The target is an NlpC/P60 domain-containing protein from Chitinophagaceae, and the sequence used may be just one domain of it. Its binding site combined a largely hydrophobic patch of helix and strand with loops bearing positive charges.

Target sequence: MKPLYILTVAAAVLAGCGSQKKSTKSYDTIILKGDTVAVPRTAMDSAMMRNELLRQKYSSHTGIPADSIHNLPLYRFIDRWLNTPYLWGGTDERGIDCSAFIQRLLGDVYHIEIPRTSVQQFFNRSIEPFGSRHYLSEGDLVFFRTTQGKVVSHVGLYLGNNTFVNASVSKGVSIASLNDPYWKQRYVAAGRVKVNKGTAHK

Starting binder, an 85-residue minibinder: MSKMEELVEELERIKERRSFFGKKERKALAKQQKKIAKEFLKAIEKKKENKEEVKKLAKRILEILKSDDKEFSEIREKIIDVVFN

Structure prediction before any mutation:
Amino acid sequence: MKPLYILTVAAAVLAGCGSQKKSTKSYDTIILKGDTVAVPRTAMDSAMMRNELLRQKYSSHTGIPADSIHNLPLYRFIDRWLNTPYLWGGTDERGIDCSAFIQRLLGDVYHIEIPRTSVQQFFNRSIEPFGSRHYLSEGDLVFFRTTQGKVVSHVGLYLGNNTFVNASVSKGVSIASLNDPYWKQRYVAAGRVKVNKGTAHK
Amino acid sequence: MSKMEELVEELERIKERRSFFGKKERKALAKQQKKIAKEFLKAIEKKKENKEEVKKLAKRILEILKSDDKEFSEIREKIIDVVFN
Repeated sequence: MKPLYILTVAAAVLAGCGSQKKSTKSYDTIILKGDTVAVPRTAMDSAMMRNELLRQKYSSHTGIPADSIHNLPLYRFIDRWLNTPYLWGGTDERGIDCSAFIQRLLGDVYHIEIPRTSVQQFFNRSIEPFGSRHYLSEGDLVFFRTTQGKVVSHVGLYLGNNTFVNASVSKGVSIASLNDPYWKQRYVAAGRVKVNKGTAHK
Repeated sequence: MSKMEELVEELERIKERRSFFGKKERKALAKQQKKIAKEFLKAIEKKKENKEEVKKLAKRILEILKSDDKEFSEIREKIIDVVFN
């Protein structure tokens, strides 16, 4: 007799056993091809399940505890874009470059407009630069030099636990670590995005 | 904000943020500053701005362009000639 297991719809990826600790189930169990799988019971239960799967997935990617992942709009944006291929000069889901990705993210999630290129972003009036990684918070920009002869040539958005999201040549839209020797060697500075409380530059 | 004021503020931010970079990068930033200063000079020559406002902006740029660099000195001299003479 096959063991009971739960097939998650959204992230089949790391359907976290931790999510099963909840005392209340948001799914029904059915038999599919001889296996028992979980399905959402209602549209409300489906939304709750998607949010929990999102937290579990990005907890695994970042090392941030799932119950500490609060900015769901940010992580829904990341999830929609994840694995989008890199394209120099690209601006959409068929291919996007590093600074266009950050421009889109800040516009869509934080409602902030910034310039097109990473150099322009670093020198923008809305960006307060700082050097120390110890002061990084979720939503800060991280700037790198990946091209000789440039002052800044790459940008990402910090998530926490020394992780950031970016569009990189090798991996497209992906989550990376500031502790990776490649990124550590190329780190230039961070930039805090200036936003007035209660107004997102609208 | 006027085109001229935006150019001045960009120059000011480059000067302020130079400390994040080493000697090679600062050389590249100096090339950028020269380009922006030349754009400012072109904007003066169009004479679309209030003369007093242009003088205020020019004073800010002249302070940024203080340098032993020959090209900076040449640009400073041109700005002085066009704006103050």

All structures and binding outcomes here were predicted by computation, and none was measured. Residues numbered above 100 belong to the target, and lower numbers to the binder. The site centred on F122 and F123, flanked by V119, P129, V151 and the charged R125 and R145. The binder approached it with its first two helices. Each variant was made from, and compared with, the parent, meaning the best design so far.

The R17I variant's predicted affinity for the target fell sharply. In helix 1, R17 had hydrogen-bonded to the backbone of F122, N124 and I127 and rested against F122, F123 and P129. Isoleucine is shorter and its side chain cannot donate hydrogen bonds, which may explain why no reliable pose emerged.

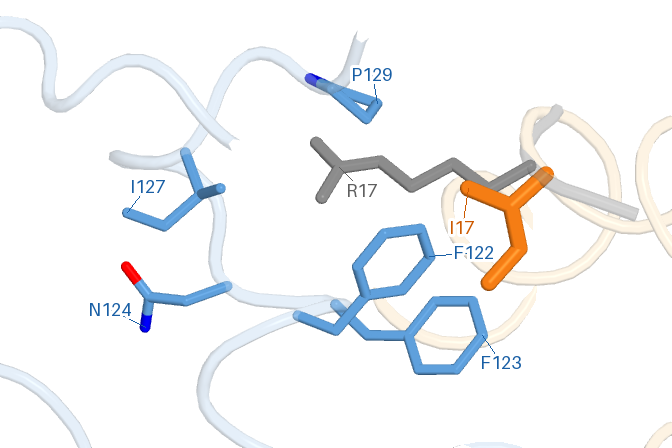
R17I laid onto the parent's pose near F122, F123 and P129, with the old side chain gray, the new one orange and target residues blue. Only one of the repeated predictions is pictured each time, with dashes for its possible hydrogen bonds; the description keeps to bonds found in a majority of the models.

Following F21W and L29F, the complex showed greatly impaired predicted binding. F21, in the loop between the helices, had nestled among F122, F123, V151, V152 and V188, while L29 in helix 2 touched F123 and V151. Both replacements were bulkier, so crowding is plausible, but the variant could not be placed reliably.

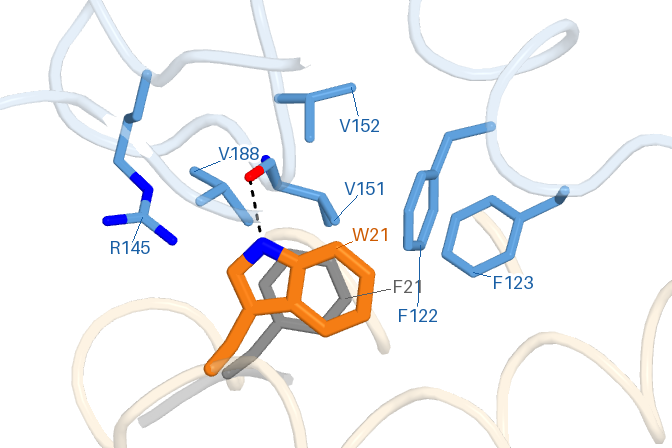
F21W near F122, F123, V151, V152 and V188.

Together, E9Q and R17I amounted to a large predicted downgrade. Glutamine removed the charge behind the salt bridge from E9, in helix 1, to R125, and the pose was again uncertain. R17I had done similar damage alone, so this said little about E9Q.

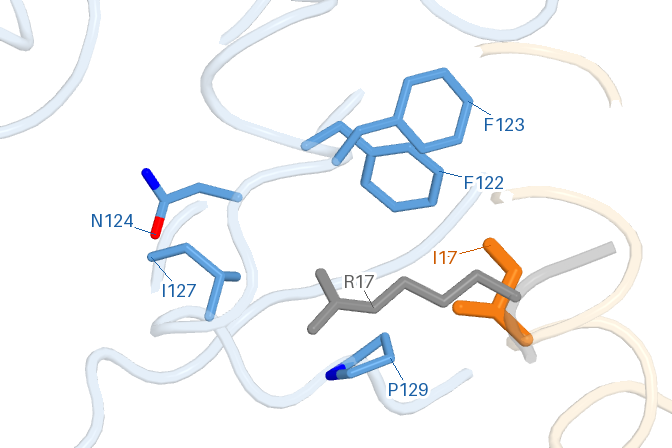
R17I near F122, F123, N124, I127 and P129.

What R17Y produced was tighter predicted binding, and it was carried forward. Tyrosine gave up arginine's backbone hydrogen bonds and lay against P129. Meanwhile R13 gained hydrogen bonds to the backbone of N124 and I127, Q32 reached V119, and E25 lost touch with V151. An aromatic ring stacks well on proline, and tyrosine may have offered a fit that isoleucine could not, while leaving the backbone to R13.

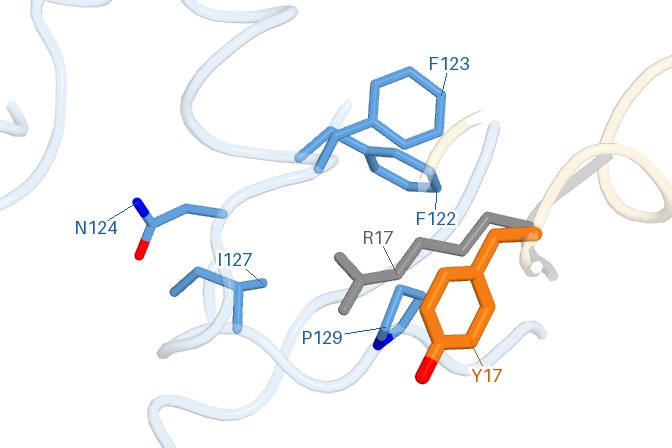
R17Y near F122, F123, N124, I127 and P129.

The combination of E9R, I14A and L29R was classed as strongly affinity-reducing in the prediction, with no dependable pose. It reversed the charge facing R125, shortened the helix 1 side chain touching F123, and put a charge where L29 had met V151. Any of these could have been responsible.

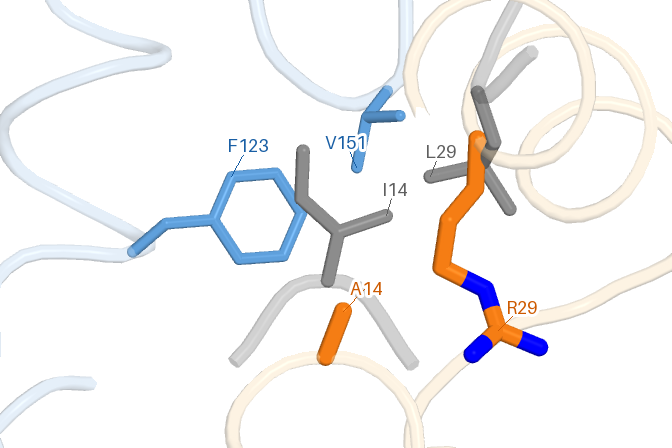
L29R and I14A near F123 and V151.

The E10M variant's predicted affinity decreased. E10, in helix 1, had only grazed Q120 and F123, whereas methionine settled against Q120. That added contact did not explain the loss.

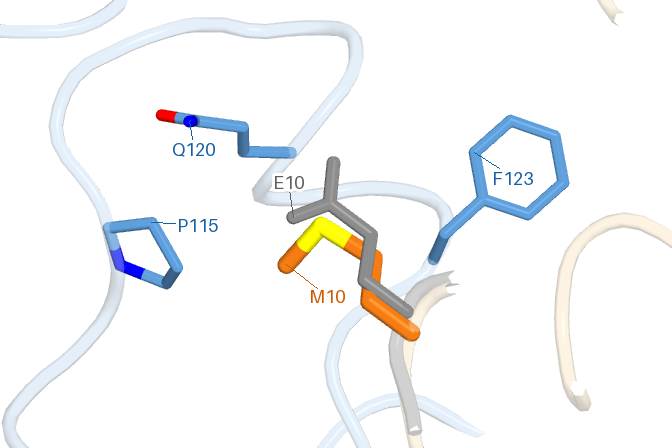
E10M near P115, Q120 and F123.

Following K47G, modelled binding was essentially unchanged, and the parent was kept. Neither lysine nor glycine at this loop position made lasting contact with the target.

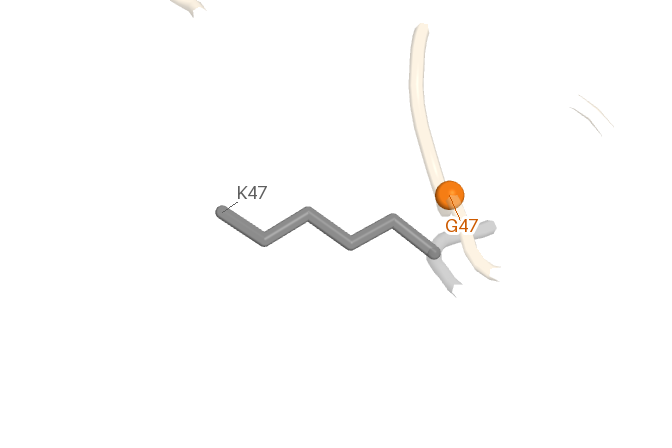
K47G, with no target residue close enough to be drawn.

A28V with Q32S, both in helix 2, was a large downgrade to predicted binding. Residue 28 shifted its contact from K150 to V151, which E25 also touched again, and the short serine lost the hold Q32 had on V119. Either the lost reach or a poor fit of branched valine in the helix could have mattered.

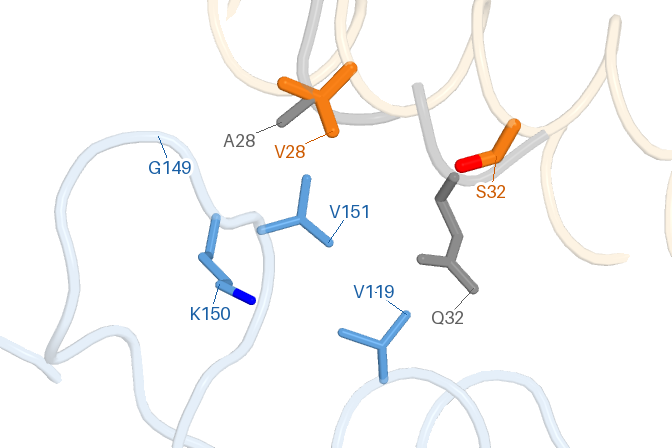
A28V and Q32S near V119, G149, K150 and V151.

What E9K produced was far weaker predicted binding. Lysine replaced the salt-bridge partner of R125 with a like charge, and no reliable pose remained. Repulsion is a reasonable inference, consistent with the earlier variant containing E9R.

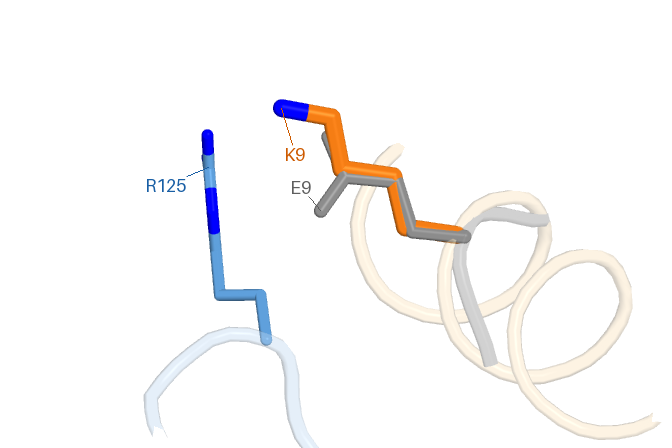
E9K laid onto the parent's pose near R125.

The variant carrying R13L, E25Q and L29P fell in the strongly affinity-reducing class by prediction. Leucine could not make R13's hydrogen bonds to the backbone of F123, N124 and I127. Glutamine removed the charge that paired E25 with R145, and proline probably disturbed helix 2 beside V151. With the pose uncertain, these effects could not be separated.

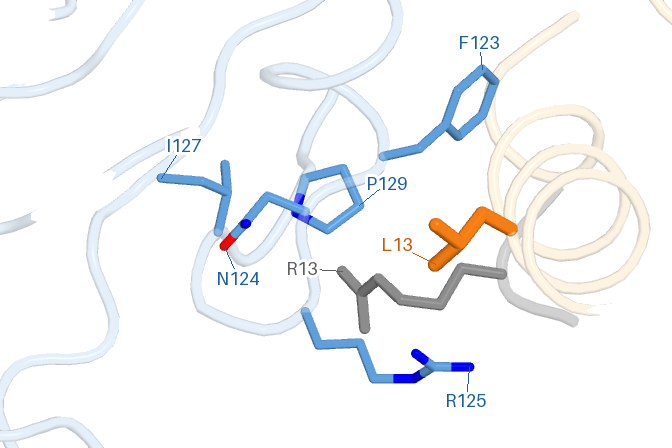
R13L near F123, N124, R125, I127 and P129.

With Q32E and V82F, predicted affinity was about maintained, and neither mutation was kept. Glutamate, similar in shape to glutamine, still touched V119. Position 82, in helix 4, had no persistent target contact either way.

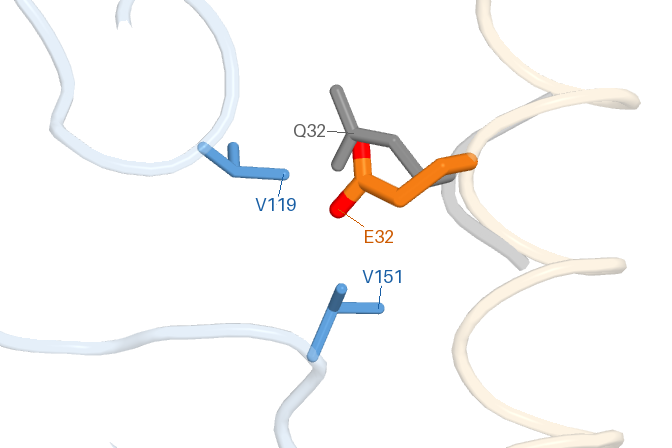
Q32E near V119 and V151.

Following M1S, R13V and E25N, modelled binding was severely impaired and the binder's placement was unresolved. The parent residues had supplied M1's contact with R125, R13's backbone hydrogen bonds and E25's salt bridge to R145. Loss of R13 was again a suspect, though it was not tested alone.

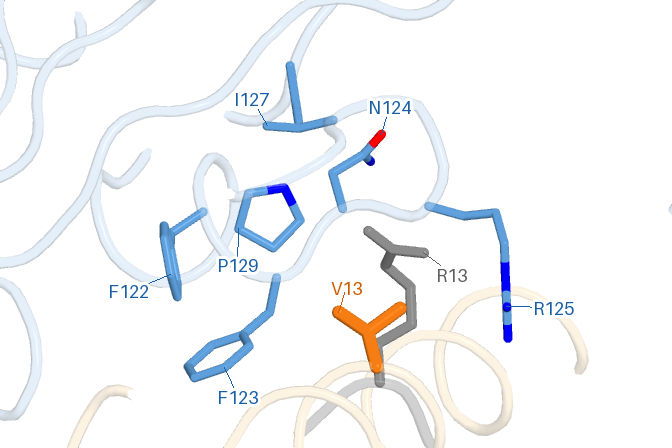
R13V near F123, N124, R125 and I127.

E25Q with Q32F was a predicted upgrade and gave the new parent. Q25 stayed against R145 without the salt bridge, so that charge pair was dispensable here. F32 extended the contact at its position from V119 to Q120 and F123. Covering more of this largely hydrophobic helix face probably helped, although the mutations came together.

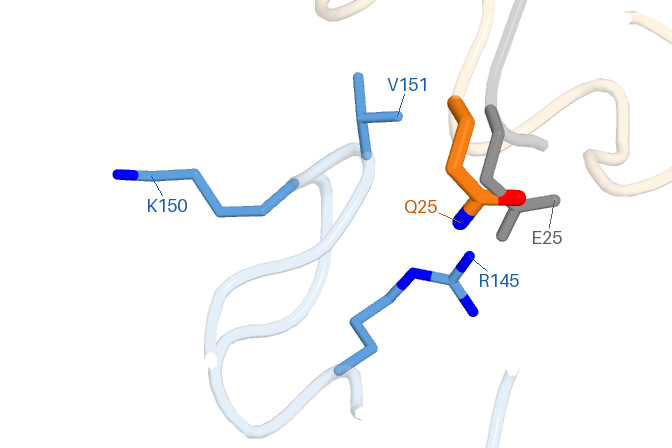
E25Q near R145, K150 and V151.

What E10L and I14F produced was much weaker predicted binding. Both new side chains touched F123, but F32 lost Q120 and F123, and A28 lost K150. Extra bulk on helix 1 may have pushed helix 2 away from its contacts.

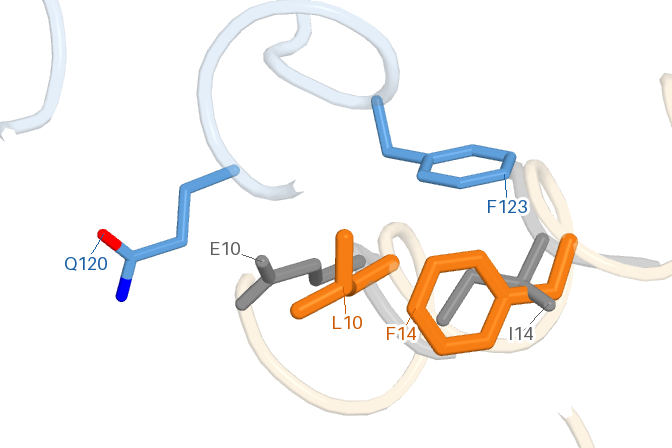
I14F and E10L near Q120 and F123.

F32M was classed as affinity-reducing in the prediction. Methionine kept V119 and F123 but missed Q120, and A28 again lost K150. This single change suggested that the broad, rigid ring filled the space better than a flexible chain.

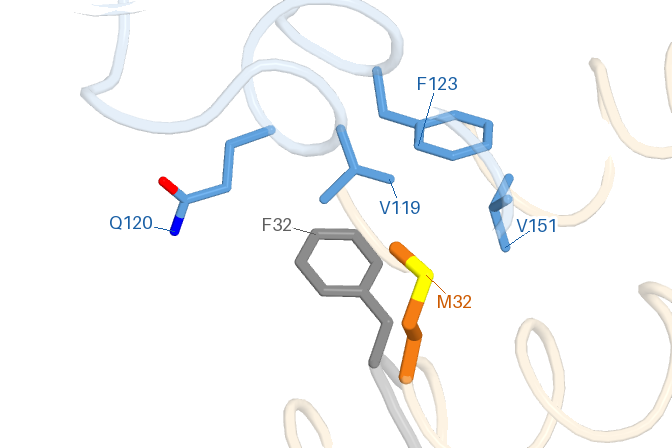
F32M near V119, Q120, F123 and V151.

With R13W and F32Q, predicted affinity dropped steeply. The binder adopted a different pose, in which W13 lay against P129, F130, G131 and A189 and hydrogen-bonded to the backbone of V188. Q32 made no lasting contact. The new interactions apparently did not make up for those of R13 and F32.

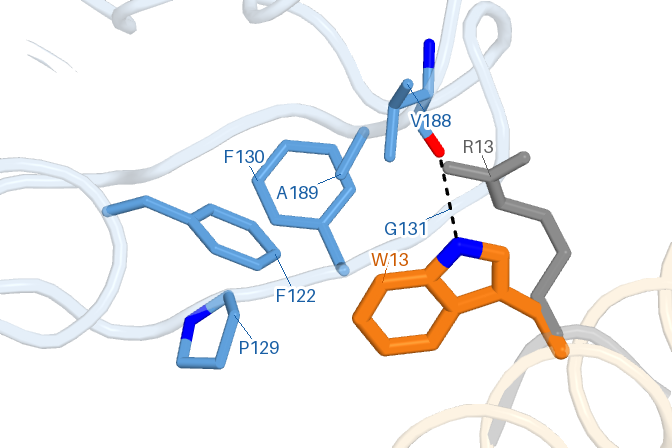
R13W near P129, F130, G131, V188 and A189, with the parent laid onto the new pose.

Following E9D, E10M and I14V, the complex showed improved predicted binding, and all were kept. By then E9 only brushed R125, as did D9, which preserved the negative charge. M10 reached both Q120 and F123, the smaller V14 still touched F123, and M1 regained contact with R125. E10M alone had hurt an earlier parent, so its effect may depend on its neighbours. Valine perhaps made room for it, but no variant isolated that.

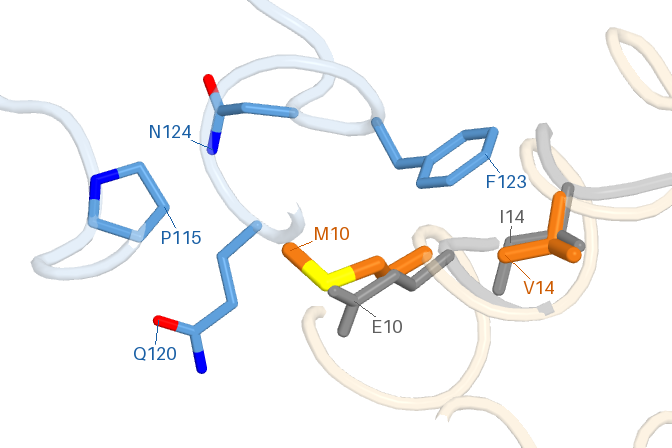
E10M and I14V near P115, Q120, F123 and N124.

This last variant was the best overall. It carried E9D, E10M, I14V, R17Y, E25Q and Q32F, had a confidently modelled interface, and was predicted to bind far better than the starting design.

Final binder: MSKMEELVDMLERVKEYRSFFGKKQRKALAKFQKKIAKEFLKAIEKKKENKEEVKKLAKRILEILKSDDKEFSEIREKIIDVVFN

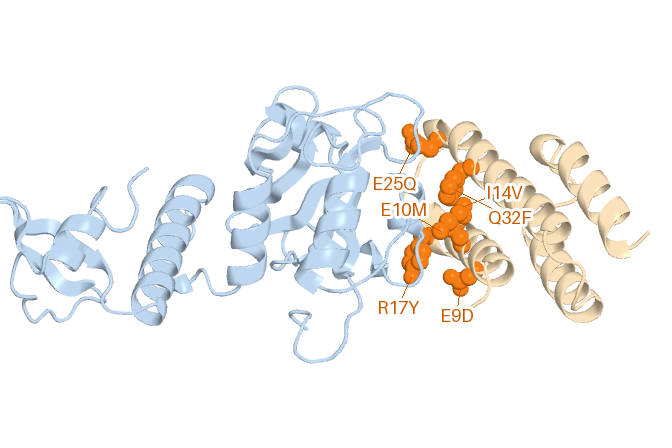
The final complex, with the target pale blue, the binder pale orange and side chains that differ from the start as orange spheres.

The predictions favored a fitted hydrophobic surround for the target's F123, supplied by binder M10, V14, F21, L29 and F32. An aromatic ring at 32, spanning V119, Q120 and F123, did better than methionine. At 17, tyrosine was preferred to arginine and isoleucine, and in the final model it lay against P129 and hydrogen-bonded to E128. F20, never varied, covered F122, P129, F130 and A189.

Among polar positions, the predictions favored keeping R13 to bond with the backbone of F123, N124 and I127, although every replacement came with other mutations. They also favored an acidic residue at 9 near R125, while neutral glutamine sufficed at 25 beside R145. They disfavored a positive charge at 9, isoleucine at 17 and, on the evidence of combined mutations only, larger aromatics at 14, 21 and 29.